The target is the ribosomal silencing factor RsfS from Verrucomicrobiota.

Target sequence: MKKPSGLALAKLCREISLDKKALNPVIIDLRNIASMTDYFVIVSAQSEPQLKAIANALEKTLKDDHGVRPIATDGFPASQWIVVDYGDVLVHIFHETKRKMYALEELWGDAPVIA

Starting minibinder sequence: MGENFTLEEYAELFAERVEEAEELAETGDEEEYREAVNEFKWLYYAFLIELAKTGDEELKEEFAELVEAAREFLAKHRARLRRQ

Predicted complex (target, then binder):
């Protein structure tokens, strides 16, 4: 049984996030730019409970259905930002009012975006 | 990564990375130039993570000029980086 990784994992993270009503998901392809990770998945939430619900759904669904666990999950509650680190995929969950402040999409604006 | 730097340390590191990238942009070594800008991006990402940990909105405002300078630098180089 082959666990999803790379783009397949990034797309699963986007799908699971959308099932929890995440907004404006993007996948950024970092394979030709950075060495830290291969993909960012960035989504917005409209409340702190939803932000946590998205992170929990990622962990539960990927673990239960695909046997995939994160290396780490880091939460920054005061900044309403959660990072779920799967190694070759980093999932960024922001409250919608904070996403533009950190502007990760601008930071890697030279990288391909996968629709 | 052990990049827990003070605000002043980040400002110095940003200045060094900007200087390096601007010099390489003039020398024409595209690979080294792109690497220098990419290192700046990861340095800035590490800074944003540290900033997010504080939760202090007044402290975030103290960093506003550094954030703006970083965004202006990235905007300046974005078109060249996208040309591959």
């Amino acid at each position: 049984m082959k666990k999803p990784s790379g783009l397949a994992l990034a797309k699963l993270c986007r799908e699971i996030s959308l099932d929890k009503k995440a907004l404006n998901p993007v996948i950024i392809d970092l394979r030709n730019i950075a060495s830290m990770t291969d993909y960012f998945v960035i989504v917005s939430a409209q409340s702190e409970p939803q932000l946590k619900a998205i992170a929990n759904a990622l962990e539960k669904t990927l673990k239960d259905d695909h046997g995939v666990r994160p290396i780490a999950t880091d939460g920054f509650p005061a900044s309403q930002w959660i990072v779920v680190d799967y190694g070759d995929v980093l999932v960024h969950i922001f409250h919608e009012t904070k996403r533009k402040m950190y502007a990760l999409e601008e930071l890697w604006g030279d990288a391909p975006v996968i629709a | 990564m052990g990049e827990n730097f003070t605000l002043e340390e980040y400002a110095e590191l940003f200045a060094e990375r900007v200087e390096e990238a601007e010099e390489l942009a003039e020398t024409g070594d595209e690979e080294e130039y792109r690497e220098a800008v990419n290192e700046f991006k990861w340095l800035y990402y590490a800074f944003l993570i540290e900033l997010a940990k504080t939760g202090d909105e007044e402290l975030k405002e103290e960093f506003a000029e550094l954030v703006e300078a970083a965004r202006e630098f990235l905007a300046k180089h974005r078109a060249r980086l996208r040309r591959q």

All structures and binding outcomes described here were computed, not measured.

The first round made the edit Arg78Met in helix 3 of the binder. The arginine had hydrogen-bonded to the backbone of target Glu106 and rested against Gly109. In predicted binding, the advantage went to the starting design, which remained the working design. Methionine touched only target Asp110, and its inability to donate a hydrogen bond probably explained the loss.

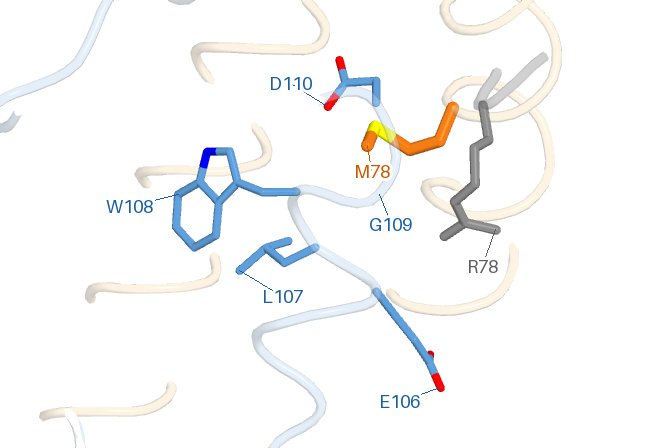
Arg78Met near target Glu106, Gly109 and Asp110, with the old side chain in gray, the new one in orange and target residues in blue. These views use one predicted model apiece and draw its polar contacts as dashes; the discussion ignores those that don't recur across predictions.

Phe63Tyr added a hydroxyl to a helix 3 residue that had no steady contact with the target. When introduced into the binder, it improved predicted binding, and the variant became the working design. The tyrosine made no steady contact either, so the interface offered no explanation.

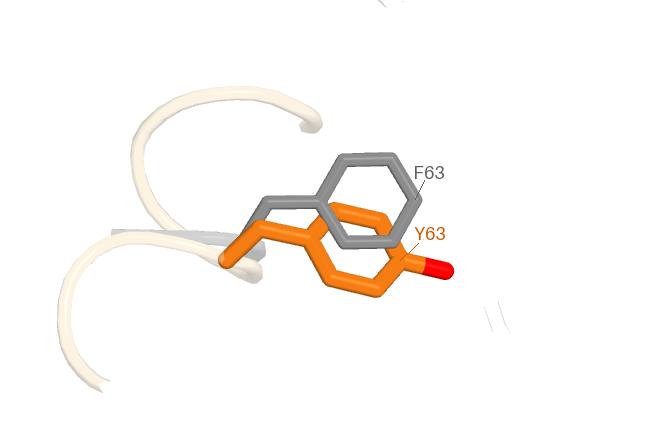
Phe63Tyr, with no target residue close enough to be drawn.

Ile49Met replaced a helix 2 residue that lay against target Phe76 and Trp81. The edit was classified as neutral for predicted affinity and was not kept. Methionine reached target Asp74, Trp81 and Val83, and binder Lys53 formed a salt bridge with Asp74. Binder Ala52, however, lost its contacts with Phe76, Ser79 and Trp81, so gains and losses may have canceled.

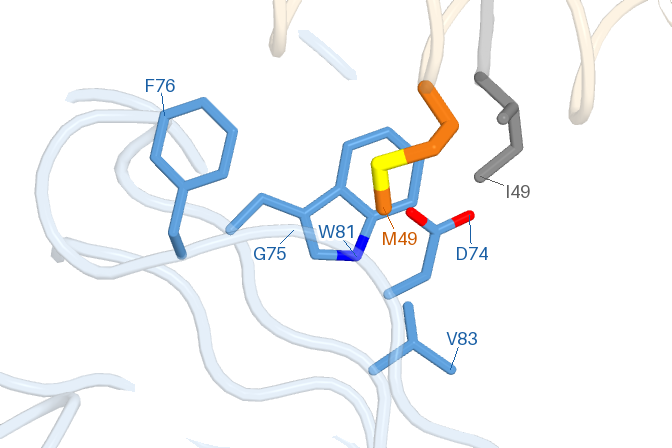
Ile49Met beside target Asp74, Phe76, Trp81 and Val83.

Leu48Val shortened a helix 2 side chain that packed against target Tyr102. The predicted comparison favored the working design by a wide margin. Valine still touched Tyr102 and also met Trp81, but binder Tyr45 lost contact with Trp81. Valine branches close to the backbone and is a poorer helix former than leucine, either of which could have disturbed the fit against these rings.

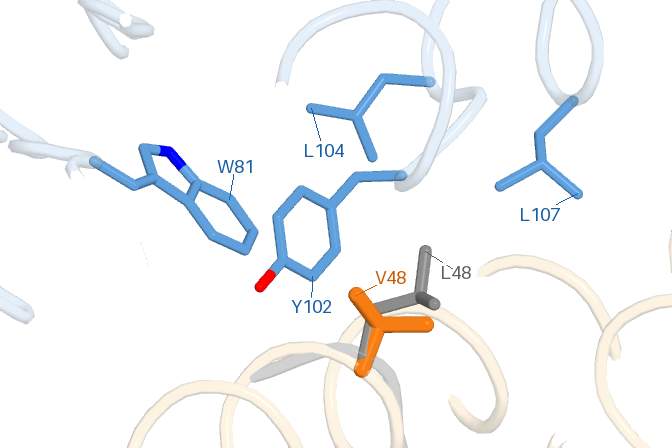
Leu48Val among target Trp81, Tyr102, Leu104 and Leu107.

Ala52Gln enlarged a helix 2 residue that sat against target Phe76, Trp81 and Tyr102, with its backbone hydrogen-bonded to Ser79. Once introduced, it greatly impaired predicted binding and was discarded. Glutamine retained only the Trp81 contact, and binder Ile49 and Lys53 both lost Phe76. The small alanine had probably allowed a close approach that a longer side chain obstructed.

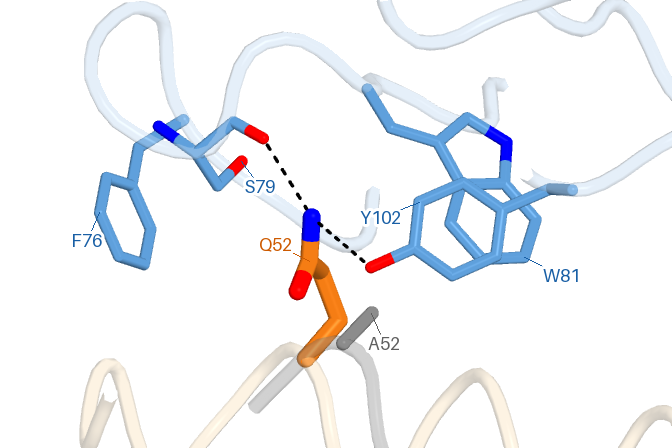
Ala52Gln with target Phe76, Ser79, Trp81 and Tyr102.

Arg82Lys exchanged one positive residue for another at the end of helix 3, where arginine had touched target Asp110 and hydrogen-bonded to the Gly109 backbone. The edit fell in the neutral class for predicted affinity and was set aside. Lysine kept only the Asp110 contact, while binder Asp56 gained contacts with target Lys98, Met101 and Tyr102. The lost hydrogen bond was apparently either dispensable or compensated.

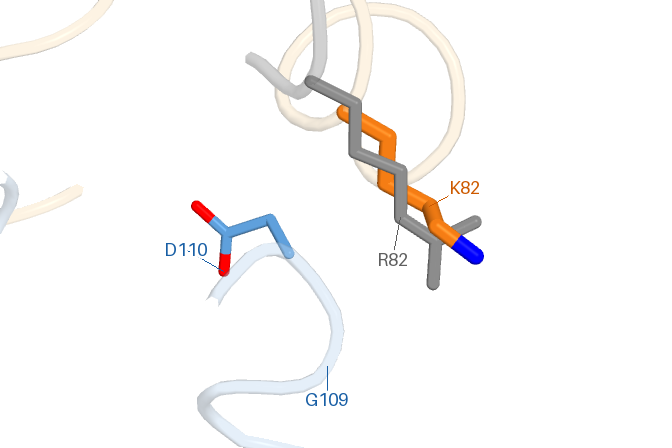
Arg82Lys next to target Gly109 and Asp110.

The next round combined Leu48Met + Arg78His + Leu81Gly + Arg82Glu. Leu48 had contacted target Tyr102, while the other three had engaged target Glu106, Gly109 and Asp110. The working design held a large advantage in predicted binding.

Met48 touched target Trp81 and Tyr102, and His78 hydrogen-bonded to the Leu107 backbone. Gly81 made no steady contact, and Glu82 only grazed Asp110. Removing two positive charges and placing a negative one near that aspartate was plausibly costly, as was putting glycine in a helix, but the effects could not be separated.

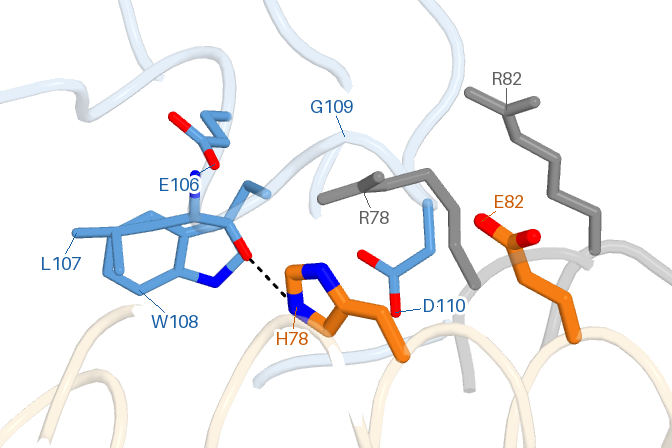
Arg78His and Arg82Glu along the target segment from Glu106 to Asp110.

Lys41Arg + Ala46Phe + Arg78Met changed both contacting helices. Lys41 had lain against target Leu107 and Trp108 and formed a salt bridge with Asp110, Ala46 had made no steady contact, and Arg78 had bonded to the Glu106 backbone. Introduced together, the edits improved predicted binding, and all three entered the working design.

Arg41 preserved the lysine's contacts and added a hydrogen bond to the Leu107 backbone. Phe46 reached target Met36, Met78 touched Asp110, and binder Lys53 paired with Asp74. Because Arg78Met alone had been unfavorable, the gain probably came from one or both of the helix 2 edits, although neither was tested singly.

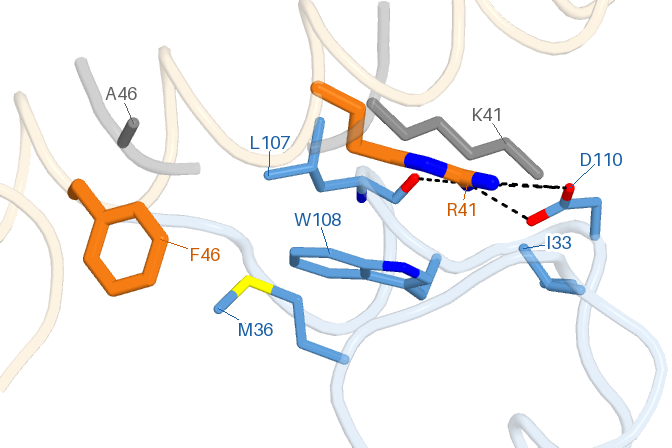
Lys41Arg and Ala46Phe with target Met36, Leu107, Trp108 and Asp110.

Arg41Tyr put an aromatic ring in place of the arginine that engaged target Leu107, Trp108 and Asp110. This edit was classed as strongly reducing predicted affinity and was dropped. Tyrosine touched Leu107 and hydrogen-bonded to Trp108, but lacked both the salt bridge and the bond to the Leu107 backbone. Binder Trp42 and Tyr45 also lost Trp108, suggesting that the ring disrupted its neighbors as well.

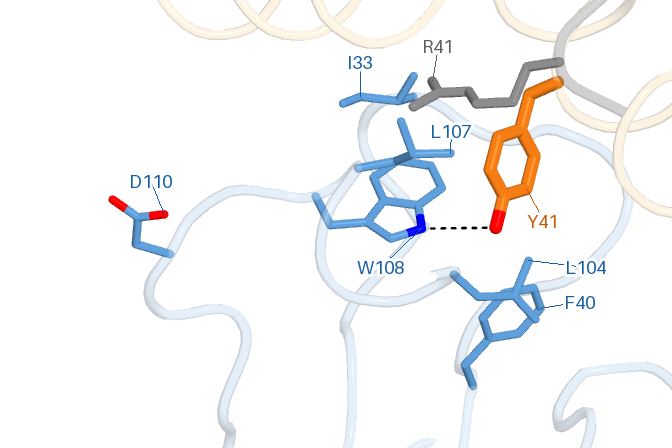
Arg41Tyr near target Leu107, Trp108 and Asp110.

Trp42His + Ile49Thr + Ala52Phe altered three sites along helix 2. Trp42 had covered a broad target patch including Leu30, Met36, Phe40, Leu90 and Trp108. Ile49 had touched Asp74 and Trp81, and Ala52 had touched Tyr102. Predicted binding favored the working design, which was retained.

His42 hydrogen-bonded to target Ser35 and touched Ala34 and Trp108, but gave up most of the hydrophobic patch. Thr49 kept only Trp81, Phe52 met Trp81 and Tyr102, and the salt bridge from binder Lys53 disappeared. Lost nonpolar coverage and crowding at position 52 were both possible causes.

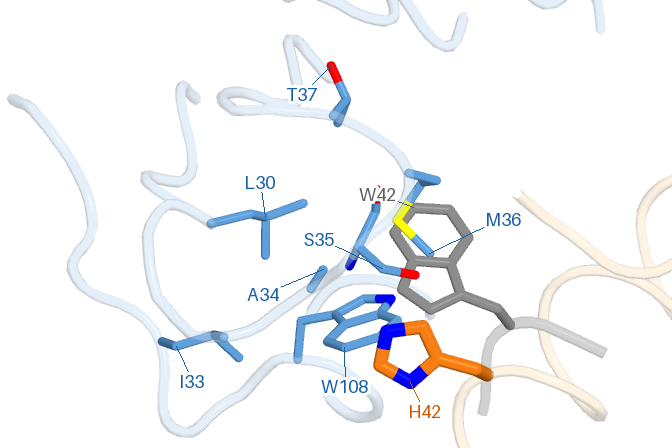
Trp42His beside target Leu30, Ala34, Ser35, Met36 and Trp108.

Arg71Tyr replaced a helix 3 residue that by then only brushed target Met101 and Ala103. In this binder it had essentially no effect on predicted binding and was not adopted. Tyrosine packed against target Ala103 and Leu107 and hydrogen-bonded to Glu106, but binder Trp42 lost Thr37 and Ala52 lost Tyr102. The local gains may have been offset by these losses.

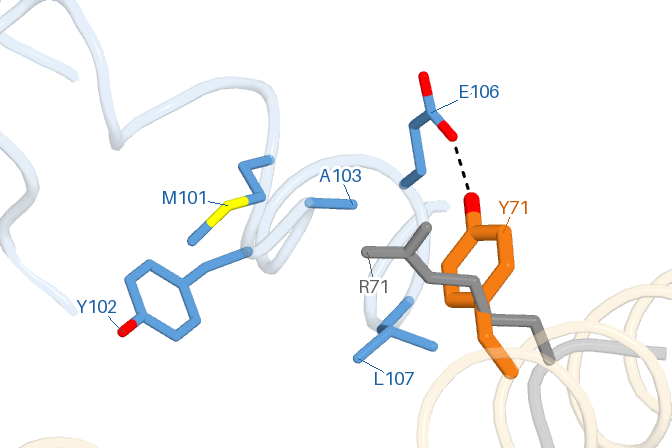
Arg71Tyr with target Met101, Ala103, Glu106 and Leu107.

Arg41Gln substituted a neutral amide for the arginine in contact with target Leu107, Trp108 and Asp110. It ranked as strongly affinity-reducing in the predictions, and arginine stayed. Glutamine kept the hydrogen bond to the Leu107 backbone and the Trp108 contact, but lost the packing against Leu107 and the salt bridge. The hydrogen bond alone thus seemed insufficient, and the site appeared to need a long, positively charged side chain.

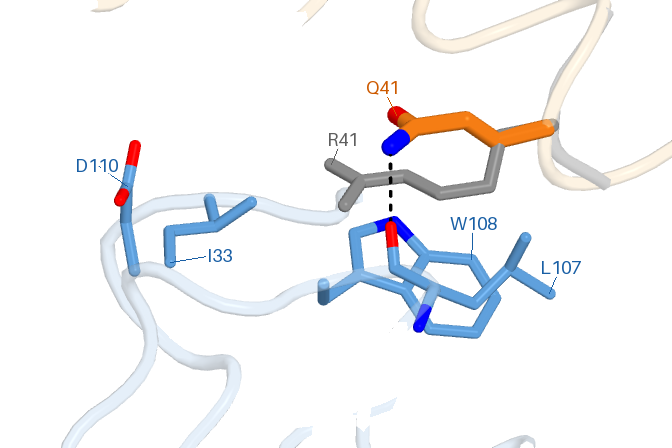
Arg41Gln near target Leu107, Trp108 and Asp110.

Phe14Ile + Tyr44Phe + Ile49Met + Lys60Tyr spanned all three helices. Phe14 had no steady target contact, Tyr44 lay against target Leu107, Ile49 touched Asp74 and Trp81, and Lys60 only skimmed Tyr102. In predicted binding the variant had the advantage, and it became the working design.

Ile14 likewise made no steady contact, and Phe44 kept Leu107. Met49 added target Val83, Tyr60 packed against Met101 and Tyr102, and binder Arg71 gained a hydrogen bond to the Tyr102 backbone. Broader nonpolar packing was a plausible cause, but no single edit could be credited, and Ile49Met alone had earlier been neutral.

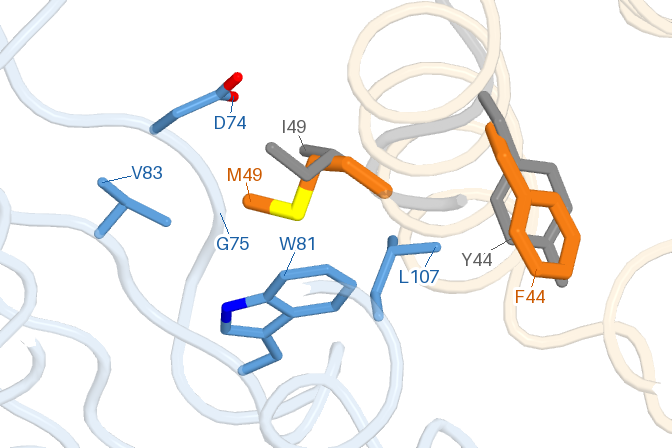
Ile49Met and Tyr44Phe with target Asp74, Trp81, Val83 and Leu107.

Arg41Thr + Leu48Val + Arg82His shortened three side chains. Arg41 had engaged target Leu107, Trp108 and Asp110, Leu48 had contacted Trp81 and Tyr102, and Arg82 had met Gly109 and Asp110. Together the edits severely impaired predicted binding, and none was kept.

Thr41 touched only Trp108, Val48 traded Trp81 for Leu104, and His82 touched Ile33 and Asp110 without bonding to Gly109. Binder Tyr45 again lost Trp81, as it had with Leu48Val alone. The earlier rounds made both the lost charge at position 41 and the valine at position 48 likely contributors.

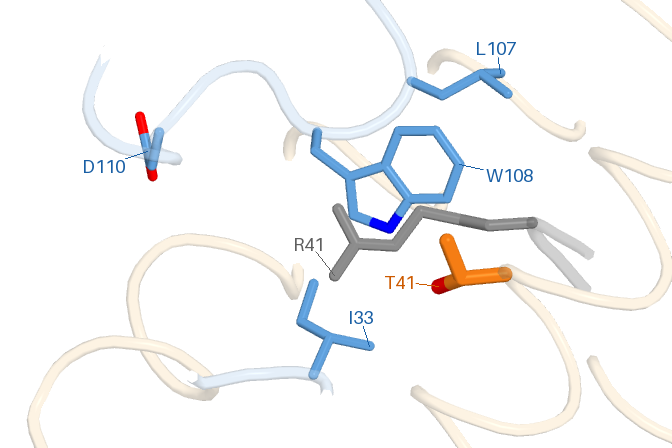
Arg41Thr beside target Ile33, Leu107, Trp108 and Asp110.

Leu48Gln + Met49Lys + Leu74Ala replaced three hydrophobic binder residues. Leu48 had touched target Trp81 and Tyr102, Met49 had touched Asp74, Trp81 and Val83, and Leu74 had touched Leu107. The set was classified as neutral for predicted affinity, leaving the working design unchanged.

Gln48 and Lys49 preserved their predecessors' packing, adding a hydrogen bond to the Tyr102 backbone and a salt bridge with Asp74, respectively. Ala74 scarcely reached Leu107. Polar side chains therefore seemed tolerable at 48 and 49 when their carbon segments still packed and their tips found partners, although these gains may have masked a cost at position 74.

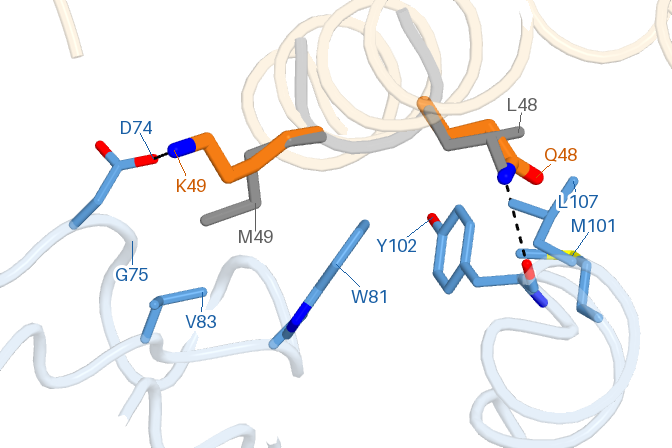
Met49Lys and Leu48Gln with target Asp74, Trp81, Val83 and Tyr102.

Asn38Arg + Arg41Lys + Met78Arg included two returns to starting residues. Asn38 had only grazed target Ile33, Ala34 and Trp108, Arg41 had engaged Leu107, Trp108 and Asp110, and Met78 had lain against Gly109 and Asp110. Predicted binding gave the advantage to the working design.

Arg38 made only glancing contacts, and Arg78 recovered its bond to the Glu106 backbone but left Gly109 and Asp110. Lys41 kept the salt bridge and lost the bond to the Leu107 backbone. This was consistent with a preference for arginine at position 41, though the accompanying edits prevented a firm conclusion.

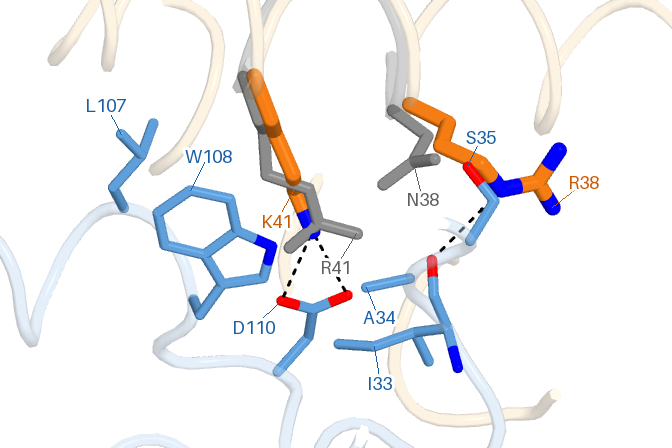
Arg41Lys and Asn38Arg near target Ile33, Ser35, Leu107, Trp108 and Asp110.

The best design overall carried Phe14Ile + Lys41Arg + Tyr44Phe + Ala46Phe + Ile49Met + Lys60Tyr + Phe63Tyr + Arg78Met. Its predicted binding was far better than that of the starting design, and its interface was modeled with confidence.

Final sequence: MGENFTLEEYAELIAERVEEAEELAETGDEEEYREAVNEFRWLFYFFLMELAKTGDEELYEEYAELVEAAREFLAKHMARLRRQ

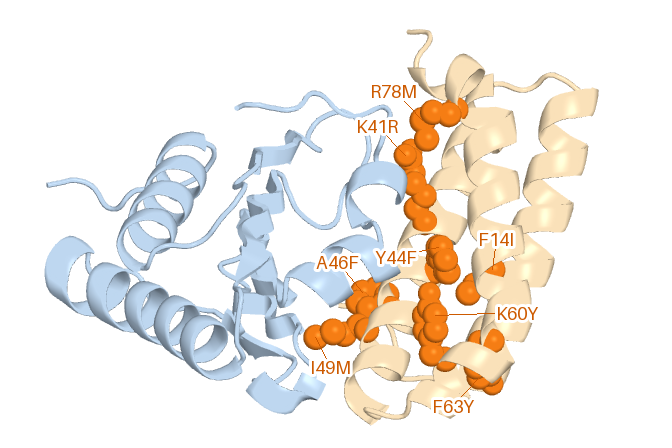
The final complex, with the target in pale blue, the binder in pale orange and side chains that differ from the start as orange spheres.

The predictions favored a binder whose helix 2 carried the interface. Position 41 called for a long positive side chain, probably best supplied by arginine, which could pack against target Leu107 and Trp108, bond to the Leu107 backbone and pair with Asp110. Large aromatics at binder positions 42, 44, 45 and 46 covered the target surface around Met36, Phe40, Leu104, Leu107 and Trp108, although their individual contributions were not isolated.

Near target Trp81 and Tyr102, the predictions favored leucine at binder position 48, with glutamine tolerated in one combination, and a small residue at 52. Position 49 accepted isoleucine, methionine or lysine, and Lys53 complemented target Asp74. On helix 3, Tyr60 covered target Met101 and Tyr102, Tyr63 helped for reasons the contacts did not reveal, and positions 71 and 82 allowed some substitution. The preference at 78 remained unsettled, since methionine was unfavorable alone yet present in the best design. The clearest things to avoid for predicted binding were an uncharged residue at 41, valine at 48 and a bulkier side chain at 52.